# Side-chain swaps in a minibinder against a Paenibacillus acetyltransferase

An arginine on a strand of the target, a GNAT family acetyltransferase from Paenibacillus, lay against an aromatic ring, an amide and a carboxylate of the starting 81-residue minibinder. All structures and binding effects here were computed by a predictive model, not measured.

Target sequence: MIIRRLHIDEQAPLQLMLLADPSEAMIEAYGSDARTWVLEQDGVIIGVYVLKPLQDGGIELMNLAIDEQHQGKGFGQSLLKHALREASASDASYLVVGTGNSSVGQLYLYQKAGFRMNHIDQDYFTKHYAEPLVEDGIPCRDRVVLKMELKAEQ

Starting binder: RNAEALKVLKEAFEALKDEELDPEEFKEALKEKAKELAEEKGVELSSGDFVFMKFNADDYLEMRENGGTFEDFLAYFREDN

Predicted starting complex, target first:
């Protein structure tokens, strides 16, 4: 298992990113200052995360996904730990992530890692996504924003 | 994003592109060069600009370690879709 930066000429794993953020337009909107890491196992990309530095010195986790056949094996937690280390190494003052109100597994993952619920952007997905989103029978409407304060060094 | 700040950051990388420094020394040299250039040009750098610079420093060092060139690194700065 290797977690590495996506190479400059390497194609982004769009199908994997769509698992976490089901809008190609929203993924393109991350911007040229977002940076991508991938999880490789036996030469195959099975996971991805994306970080975007913020103007005030924080970082946002824009995307985190594990290939469906590899879920439930701790790889998501491994990627998140790696992302926390990368954010800390960049001297970011905090790491923030948004997820849907319907994304119970993601809410668990982030809170277990030490993120705290910060605020709710009500109707975020209704406003910014063209198609209705439903996850496990729950309408996805609100963006739950979770935040972890960081220290630049131990 | 401030276009003048971005230009200062790119110039700092260019000034150090041929230096053979370890990762900690490179990041410190880059930070100091960016501050120097910002002062010369009257440009103000934010904490977010330094976080962004560190993201790019890590990318550059990784590329160079894997045989990448400075031109390969600059493509990250210039490619907007």
């Amino acid at each position: 298992m290797i977690i590495r930066r996506l190479h400059i000429d390497e194609q982004a794993p769009l199908q994997l990113m769509l698992l976490a953020d089901p809008s190609e337009a929203m993924i393109e909107a991350y911007g040229s200052d977002a940076r991508t890491w991938v999880l490789e196992q036996d030469g195959v990309i099975i996971g991805v995360y994306v970080l975007k530095p913020l103007q005030d010195g924080g970082i946002e986790l824009m995307n985190l996904a594990i290939d469906e056949q590899h879920q439930g094996k701790g790889f998501g937690q491994s990627l998140l730990k790696h992302a926390l280390r990368e954010a800390s190494a960049s001297d970011a003052s905090y790491l923030v992530v948004g997820t849907g109100n319907s994304s119970v597994g993601q809410l668990y993952l982030y809170q277990k890692a030490g993120f705290r619920m910060n605020h709710i952007d009500q109707d975020y997905f209704t406003k910014h996504y063209a198609e209705p989103l439903v996850e496990d029978g729950i309408p996805c409407r609100d963006r739950v924003v979770l935040k972890m304060e960081l220290k630049a060094e131990q | 994003r401030n276009a003048e700040a971005l230009k200062v950051l790119k110039e700092a990388f260019e000034a150090l592109k041929d230096e053979e420094l370890d990762p900690e020394e490179f990041k410190e040299a880059l930070k100091e060069k960016a501050k120097e250039l910002a002062e010369e040009k009257g440009v103000e750098l934010s904490s977010g600009d330094f976080v962004f610079m560190k993201f790019n420093a890590d990318d550059y060092l990784e590329m160079r370690e894997n045989g990448g060139t400075f031109e390969d690194f600059l493509a990250y700065f210039r490619e907007d879709n």

That arginine was target Arg35. The binder's third helix ran past it, between target Arg5 and Ile8 on one side and a mostly nonpolar patch around target Pro53 and Ile59 on the other. Every swap was made in the binder, and each trial was compared with the baseline, the best design up to that point.

## The nonpolar patch and its rim

Trial 1 changed valine 51 to methionine. The valine had rested on target Gly57 and Ile59. In the prediction, the swap appeared to compromise binding, and it was dropped. The variant had no reliable placement, so its contacts could not be read. A long, flexible chain may have suited this spot less well than a compact, branched one.

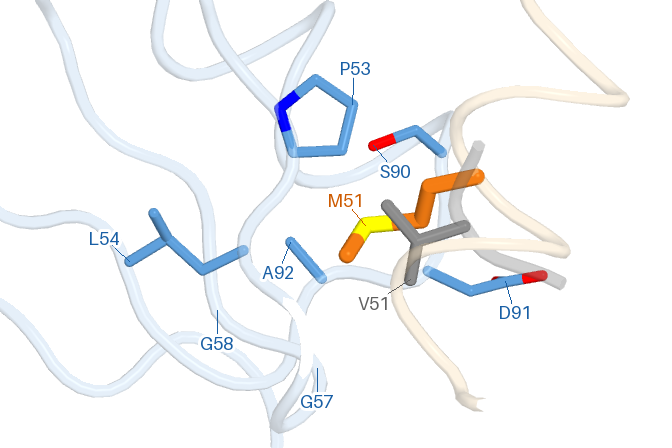
Valine 51 to methionine near target Pro53, Gly57 and Ala92, with the old side chain gray, the new one orange and target residues blue. In every panel, a dashed line is a polar contact in that particular model; the description keeps to bonds found in a majority of the models.

Trial 2 changed lysine 54 to tryptophan. The lysine had lain against target Ser90 and Asp91, forming a salt bridge with the latter. The computed verdict was detrimental, and the lysine stayed. No trustworthy pose emerged, but a bulky, neutral ring could not have replaced the charge pairing.

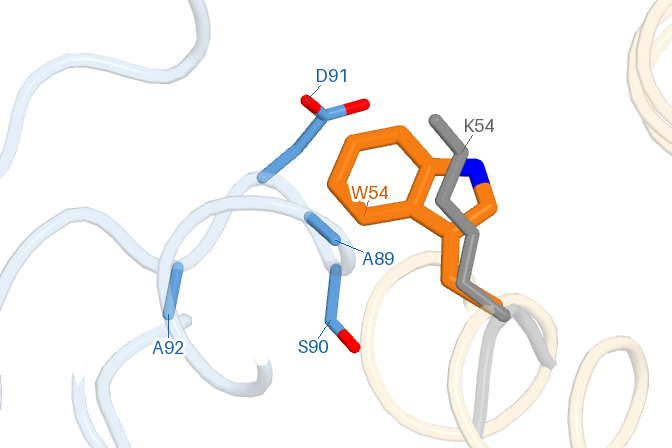
Lysine 54 to tryptophan, overlaid on the earlier pose beside target Ser90 and Asp91.

Trial 3 combined serine 46 to threonine with valine 51 to isoleucine. The serine, in a loop, had only grazed target Gln55, while the valine sat on target Gly57 and Ile59. This binder was expected to hold the target more tightly and became the baseline. Thr46 settled against Gln55, and Ile51 extended its reach to target Pro53 and Ala92. Some contacts elsewhere lapsed, including the hydrogen bond from binder Ser47 to the target Asp56 backbone. Each swap added one carbon and probably filled space better, though their contributions could not be separated.

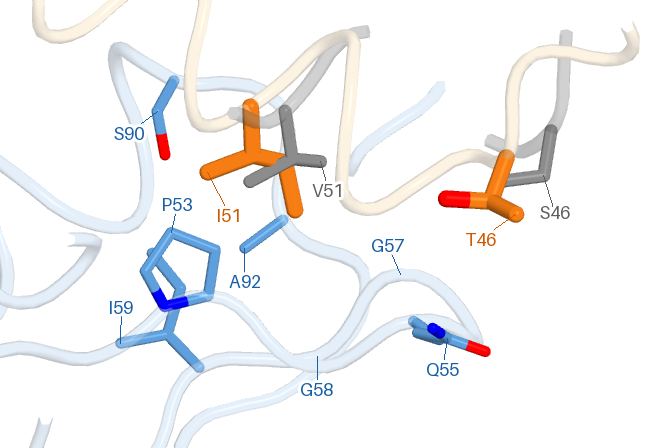
Serine 46 to threonine and valine 51 to isoleucine, with target Pro53, Gln55, Gly57, Ile59 and Ala92.

## The arginines and the Gln55 loop

Trial 4 changed aspartate 59 to glutamate. The aspartate, on the third helix, had formed a salt bridge with target Arg5. According to the model, the swap probably impaired recognition severely, and it was discarded. The complex could not be placed with confidence. Since the charge was unchanged, the extra methylene may have put the carboxylate in an unsuitable position.

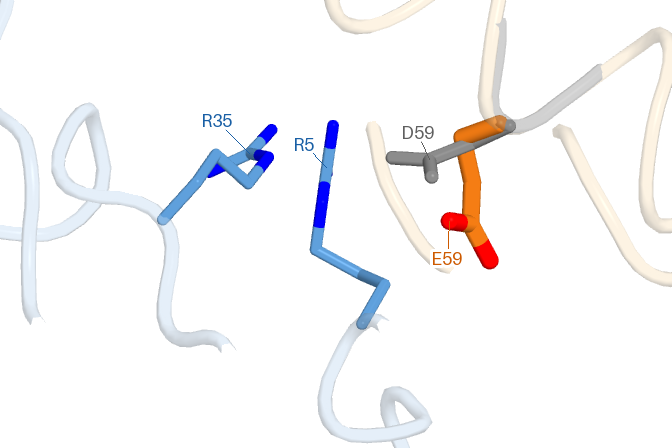
Aspartate 59 to glutamate, overlaid on the earlier pose with target Arg5 and Arg35.

Trial 5 changed glycine 48 to threonine. The glycine had shared a backbone-to-backbone hydrogen bond with target Gln55. The swap likely disfavored complex formation in the model and was not kept. Thr48 leaned on Gln55 and hydrogen-bonded to the backbone of target Leu54, Gln55 and Gly57. Binder Asp58 and Glu62 also gained partners, while Ala75 left target Ile8. These mostly added contacts did not explain the decline, although the original backbone pairing may have been worth more.

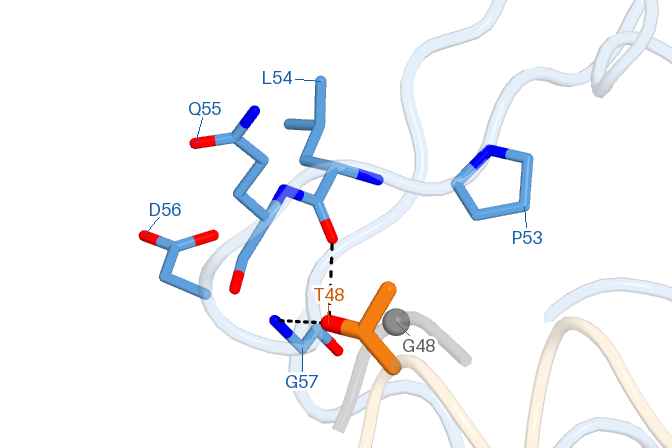
Glycine 48 to threonine beside target Leu54, Gln55 and Gly57.

Trial 6 made three swaps: serine 47 to glycine, aspartate 59 to glutamate and arginine 78 to valine. The serine had brushed target residues 55 to 57, the aspartate had paired with target Arg5, and the arginine had skimmed target Ser32. The set appeared to compromise predicted binding badly and was dropped. It yielded no dependable pose. Glu59 had done similar damage alone, so little could be learned about the other two.

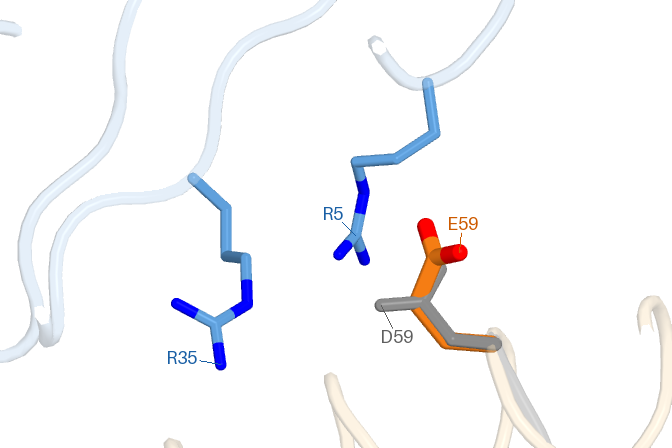
Aspartate 59 to glutamate from the triple swap, overlaid on the earlier pose near target Arg5 and Arg35.

Trial 7 paired aspartate 59 to glutamine with alanine 75 to valine. The aspartate had bridged to target Arg5, and the alanine, on the fourth helix, had touched target Ile8. The computed verdict was strongly detrimental, leaving the baseline unchanged. The binder's position was uncertain. Glutamine was both longer and uncharged, which fitted a preference for a short acid, but crowding by the valine could also have contributed.

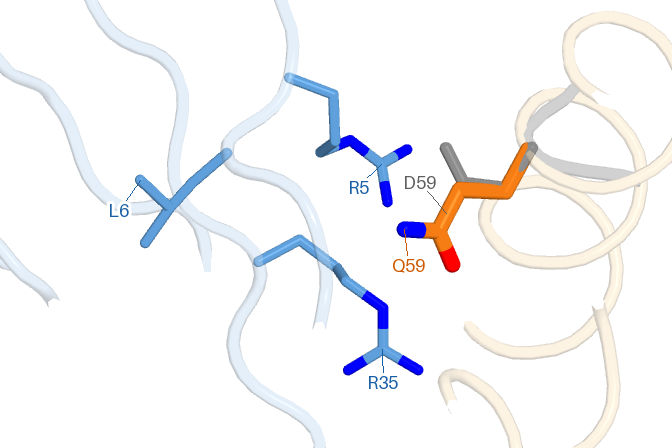
Aspartate 59 to glutamine, overlaid on the earlier pose with target Arg5, Leu6 and Arg35.

## The middle of the third helix

Trial 8 changed isoleucine 51 to lysine, phenylalanine 52 to leucine and aspartate 59 to tyrosine. The isoleucine had covered target Pro53, Gly57, Ile59 and Ala92, the phenylalanine had lain on target Asp33, and the aspartate had paired with target Arg5. This binder was predicted to bind far less tightly and was set aside. No credible arrangement was found. Putting a charge on the nonpolar patch, removing a ring and losing the acid were all plausible causes.

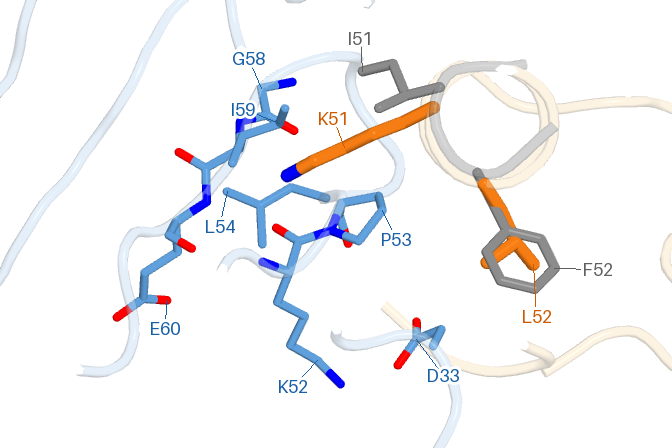
Isoleucine 51 to lysine and phenylalanine 52 to leucine, overlaid on the earlier pose near target Asp33, Pro53 and Ile59.

Trial 9 changed phenylalanine 55 to glutamate. The ring had nestled among target Arg35, Trp37, Leu51, Pro53, Ile59 and Ser90, with a backbone hydrogen bond to target Arg5. By the model's account, recognition was probably much impaired, so the phenylalanine stayed. The variant had no reliable pose. A carboxylate is costly to shield from water, and the nearby arginines evidently did not make up for losing the ring's broad nonpolar surface.

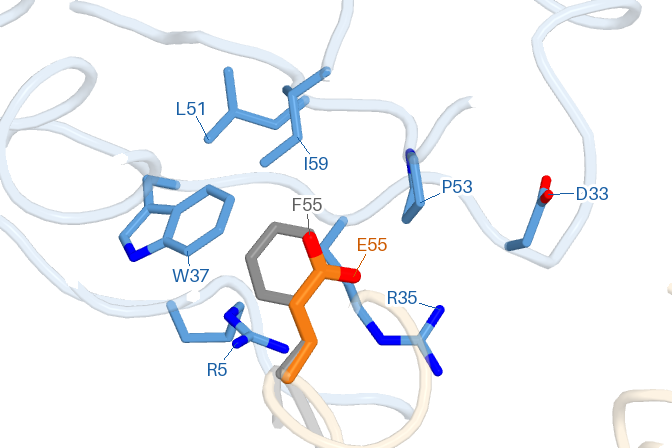
Phenylalanine 55 to glutamate, overlaid on the earlier pose among target Arg35, Trp37, Leu51, Pro53 and Ile59.

## The flanks, from Ser32 to Ser90

Trial 10 changed aspartate 80 to glutamine. The aspartate, at the end of the fourth helix, had no lasting contact with the target. The swap likely favored complex formation in the model and was carried forward. Gln80 lay against target Ser32 and made a backbone hydrogen bond with it. Binder Asp58 paired with target Arg5, and Glu62 and Met63 reached target Ile8, while Phe55 slipped off target Ile59 and Ser90. A neutral amide may have approached more easily than an acid, given that target Asp33 adjoined Ser32.

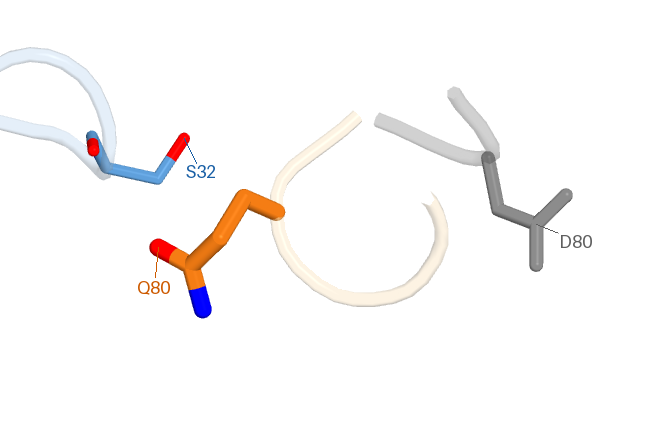
Aspartate 80 to glutamine beside target Ser32, with the old binder overlaid on the new pose.

Trial 11 changed lysine 54 to glutamate. In this baseline the lysine had rested on target Ser90. The swap appeared to weaken predicted binding greatly and was discarded. No convincing pose remained. An acid was probably repelled by neighboring target Asp91, and together with the tryptophan result this suggested a preference for positive charge.

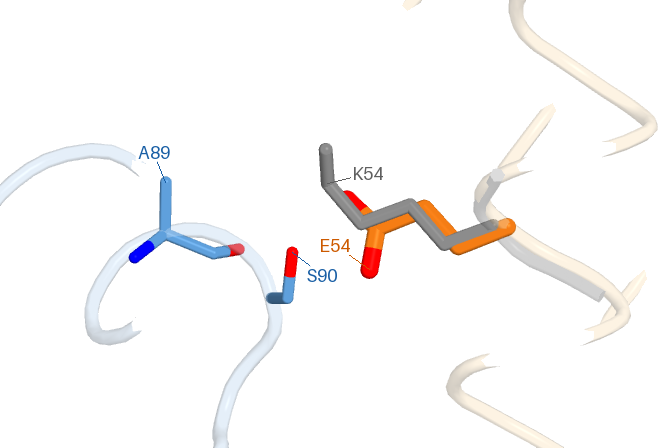
Lysine 54 to glutamate, overlaid on the earlier pose next to target Ala89 and Ser90.

## The surface from His7 to Asp33

Trial 12 combined asparagine 56 to serine with glutamate 62 to arginine. The asparagine had hydrogen-bonded to target Arg35. The glutamate had lain on target Ile8, hydrogen-bonding to its backbone and to target His7. The computed verdict was heavily detrimental, and neither swap was kept. The binder shifted, neither new residue held a steady contact, and binder Thr46, Asp58 and Gln80 lost polar links. Serine may have been too short, or arginine unable to replace a hydrogen-bond acceptor.

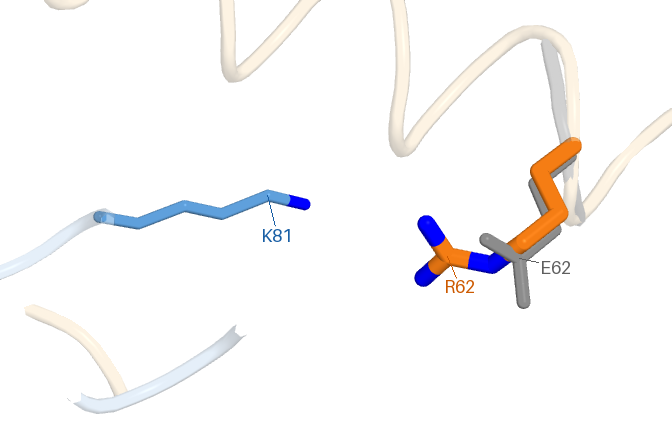
Glutamate 62 to arginine with target Lys81, the old binder overlaid on the new pose.

Trial 13 changed serine 47 to glycine, aspartate 58 to valine and glutamate 79 to alanine. The serine had lightly touched target residues 55 to 57, the aspartate had paired with target Arg5, and the glutamate had no regular partner. The binder was expected to bind much less tightly and was dropped. Its placement was unresolved. Glycine may have loosened the start of the third helix, but no swap was isolated.

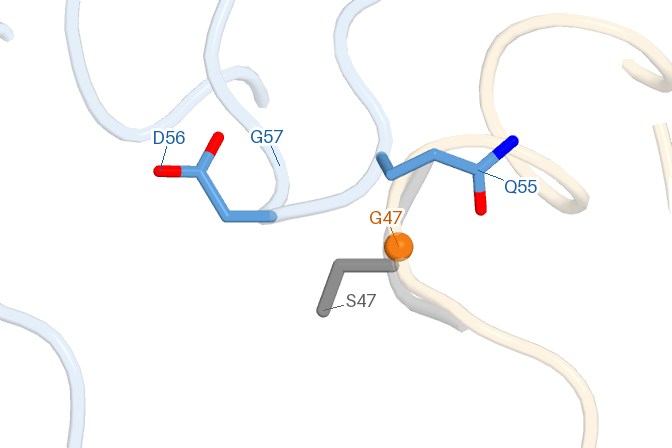
Serine 47 to glycine, overlaid on the earlier pose by target Gln55, Asp56 and Gly57.

Trial 14 changed glutamate 24 to aspartate, phenylalanine 52 to tyrosine and aspartate 58 to valine. The glutamate, on the second helix, had made no persistent contact, the ring had lain on target Asp33, and the aspartate had bridged to target Arg5. The model indicated that recognition was probably enhanced, and all three entered the baseline. Asp24 stayed clear of the target, Tyr52 remained on Asp33, and Val58 lay against Arg5. Binder Lys31 gained a salt bridge to target Asp91. Credit could not be divided, but the acid at 58 was evidently dispensable, and Val58 alone was unlikely to explain trial 13.

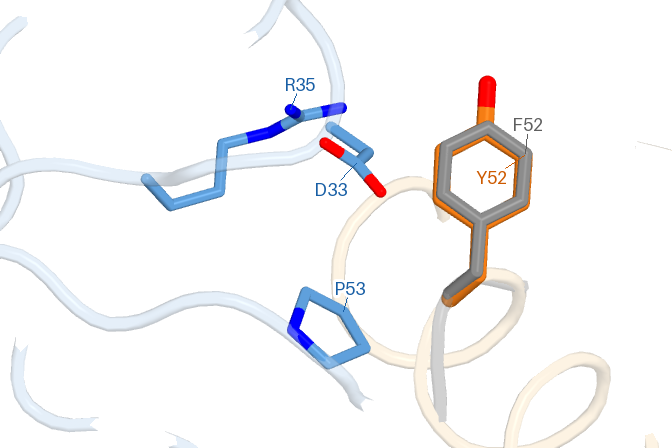
Phenylalanine 52 to tyrosine among target Asp33, Arg35 and Pro53.

Trial 15 paired tyrosine 52 to phenylalanine with glutamate 62 to asparagine. The tyrosine had rested on target Asp33, and the glutamate on target His7 and Ile8, with a hydrogen bond to the Ile8 backbone. The pair likely disfavored the modelled complex and was not retained. Phe52 still met Asp33, but Asn62 only grazed target Arg5. The binder also lost its links from Lys31 to target Asp91 and from Gln80 to target Arg35. The shorter reach at 62 was a plausible cause, though the missing hydroxyl at 52 may have mattered too.

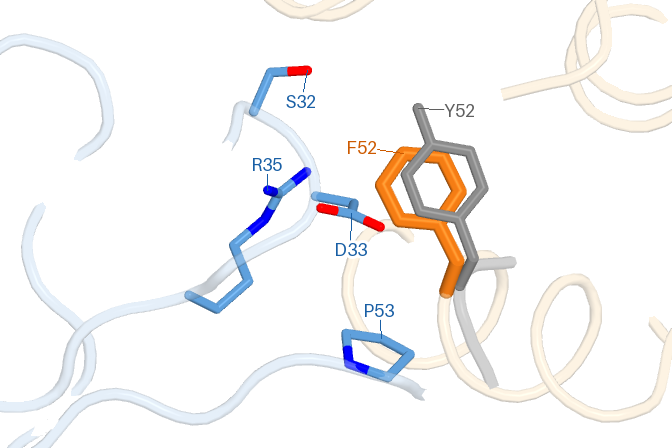
Tyrosine 52 to phenylalanine near target Ser32, Asp33, Arg35 and Pro53.

Trial 16 combined threonine 46 to tyrosine with glutamate 62 to valine. The threonine had hydrogen-bonded to target Gln55, and the glutamate had engaged target His7 and Ile8. Predicted binding appeared severely compromised, and the baseline stood. There was no dependable pose to inspect. The ring may have crowded the Gln55 loop, while a valine side chain could not hydrogen-bond to the Ile8 backbone.

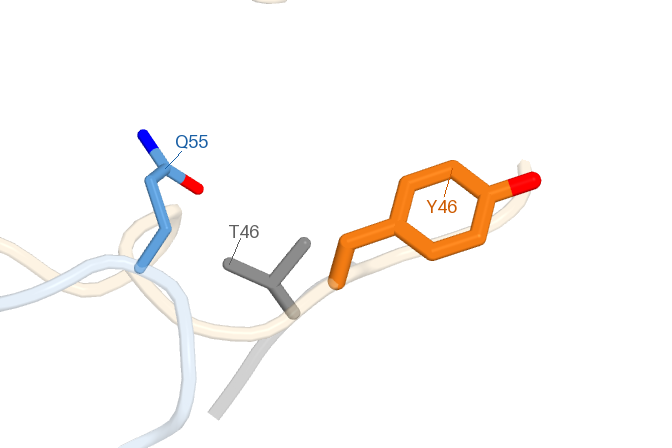
Threonine 46 to tyrosine, overlaid on the earlier pose beside target Gln55.

Trial 17 changed methionine 63 to arginine. The methionine had leaned on target Ile8. The computed verdict was detrimental, and the methionine stayed. Arg63 still touched Ile8, but the salt bridge from binder Lys31 to target Asp91 disappeared. An uncharged chain probably suited the isoleucine better, although the local contacts did not settle the reason.

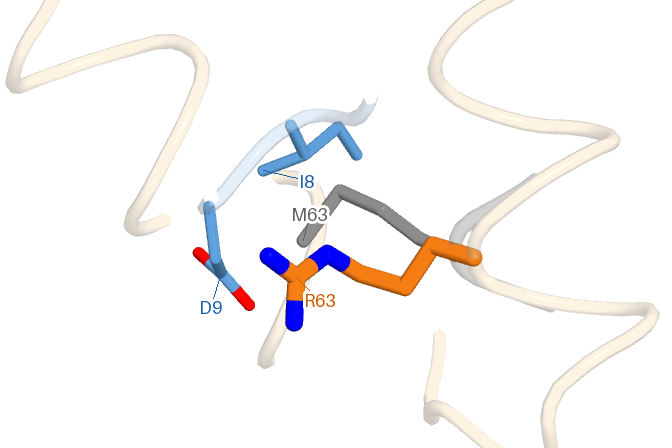
Methionine 63 to arginine with target Ile8 and Asp9.

## Around Asp91 and Asp33

Trial 18 paired lysine 31 to glutamate with isoleucine 51 to methionine. The lysine had bridged to target Asp91, and the isoleucine had covered target Pro53, Gly57, Ile59, Ser90 and Ala92. This binder was predicted to bind far less tightly and was discarded. Glu31 found no steady partner, while Met51 kept the patch except for Ser90. A few contacts formed elsewhere, but binder Thr46 lost its hydrogen bond to target Gln55, and Phe55 and Val58 lost their links to target Arg5. Charge reversal near Asp91 probably hurt, and methionine had already fared poorly against valine in trial 1.

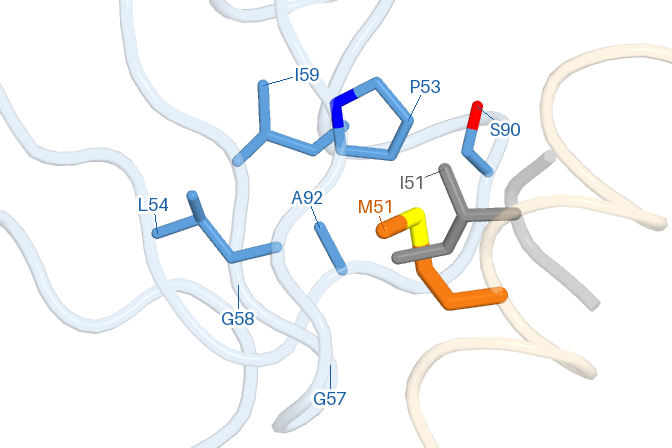
Isoleucine 51 to methionine among target Pro53, Gly57, Ile59, Ser90 and Ala92.

Trial 19 combined arginine 1 to tyrosine with phenylalanine 50 to leucine. The arginine had formed a salt bridge with target Asp33, and the phenylalanine had no stable target contact. In the model, the pair probably enhanced recognition, and both were kept. Tyr1 lay against Asp33 and hydrogen-bonded to it, while Leu50 remained off the target. The ring's packing may have outweighed an exposed salt bridge, though an indirect effect of Leu50 was also possible.

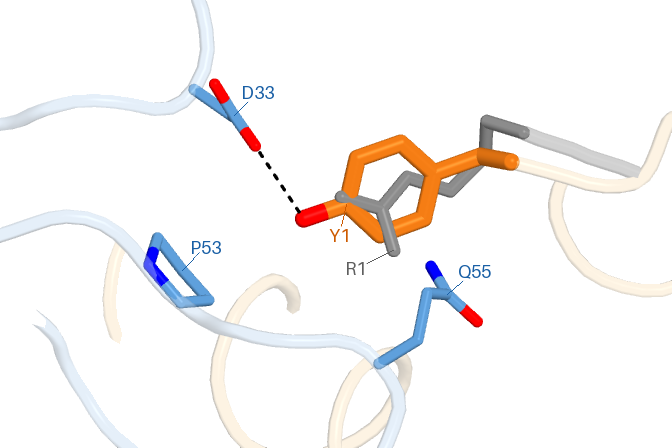
Arginine 1 to tyrosine near target Asp33, Pro53 and Gln55.

## The assembled interface

The design from trial 19 was the best overall, carrying the swaps from trials 3, 10, 14 and 19. Its predicted binding was far better than that of the start, and its interface was modelled with confidence.

Final binder: YNAEALKVLKEAFEALKDEELDPDEFKEALKEKAKELAEEKGVELTSGDLIYMKFNAVDYLEMRENGGTFEDFLAYFREQN

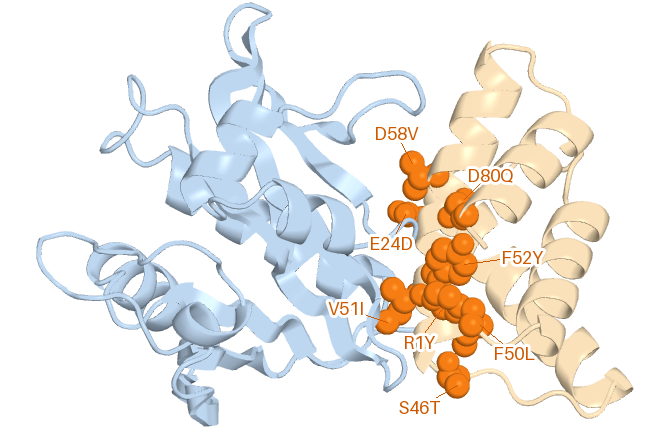
The whole final complex, with the target pale blue, the binder pale orange and side chains differing from the start as orange spheres.

The predictions favored a nonpolar center on the binder's third helix: an aromatic Phe55 against target Arg35, Trp37, Leu51, Pro53 and Ile59, with a branched Ile51 beside it. Around this they favored a short acid at 59 for target Arg5 and Arg35, a lysine at 54 facing target Asp91, glycine at 48 for backbone pairing with target Gln55, and methionine at 63 on target Ile8.

A neutral Gln80 by target Ser32 was also preferred. The remaining choices rested on combined swaps: Lys31 toward target Asp91, Asn56 toward Arg35, Glu62 toward His7 and Ile8, Thr46 at Gln55, Val58 on Arg5, and tyrosines at 1 and 52 on Asp33.

The predictions argued against charge in the nonpolar center, methionine at 51, a longer side chain at 59, and new acids facing target Asp91. Added hydrogen bonds alone did not ensure a gain, and the favored designs kept the central ring and the short acid while adjusting the fit around them.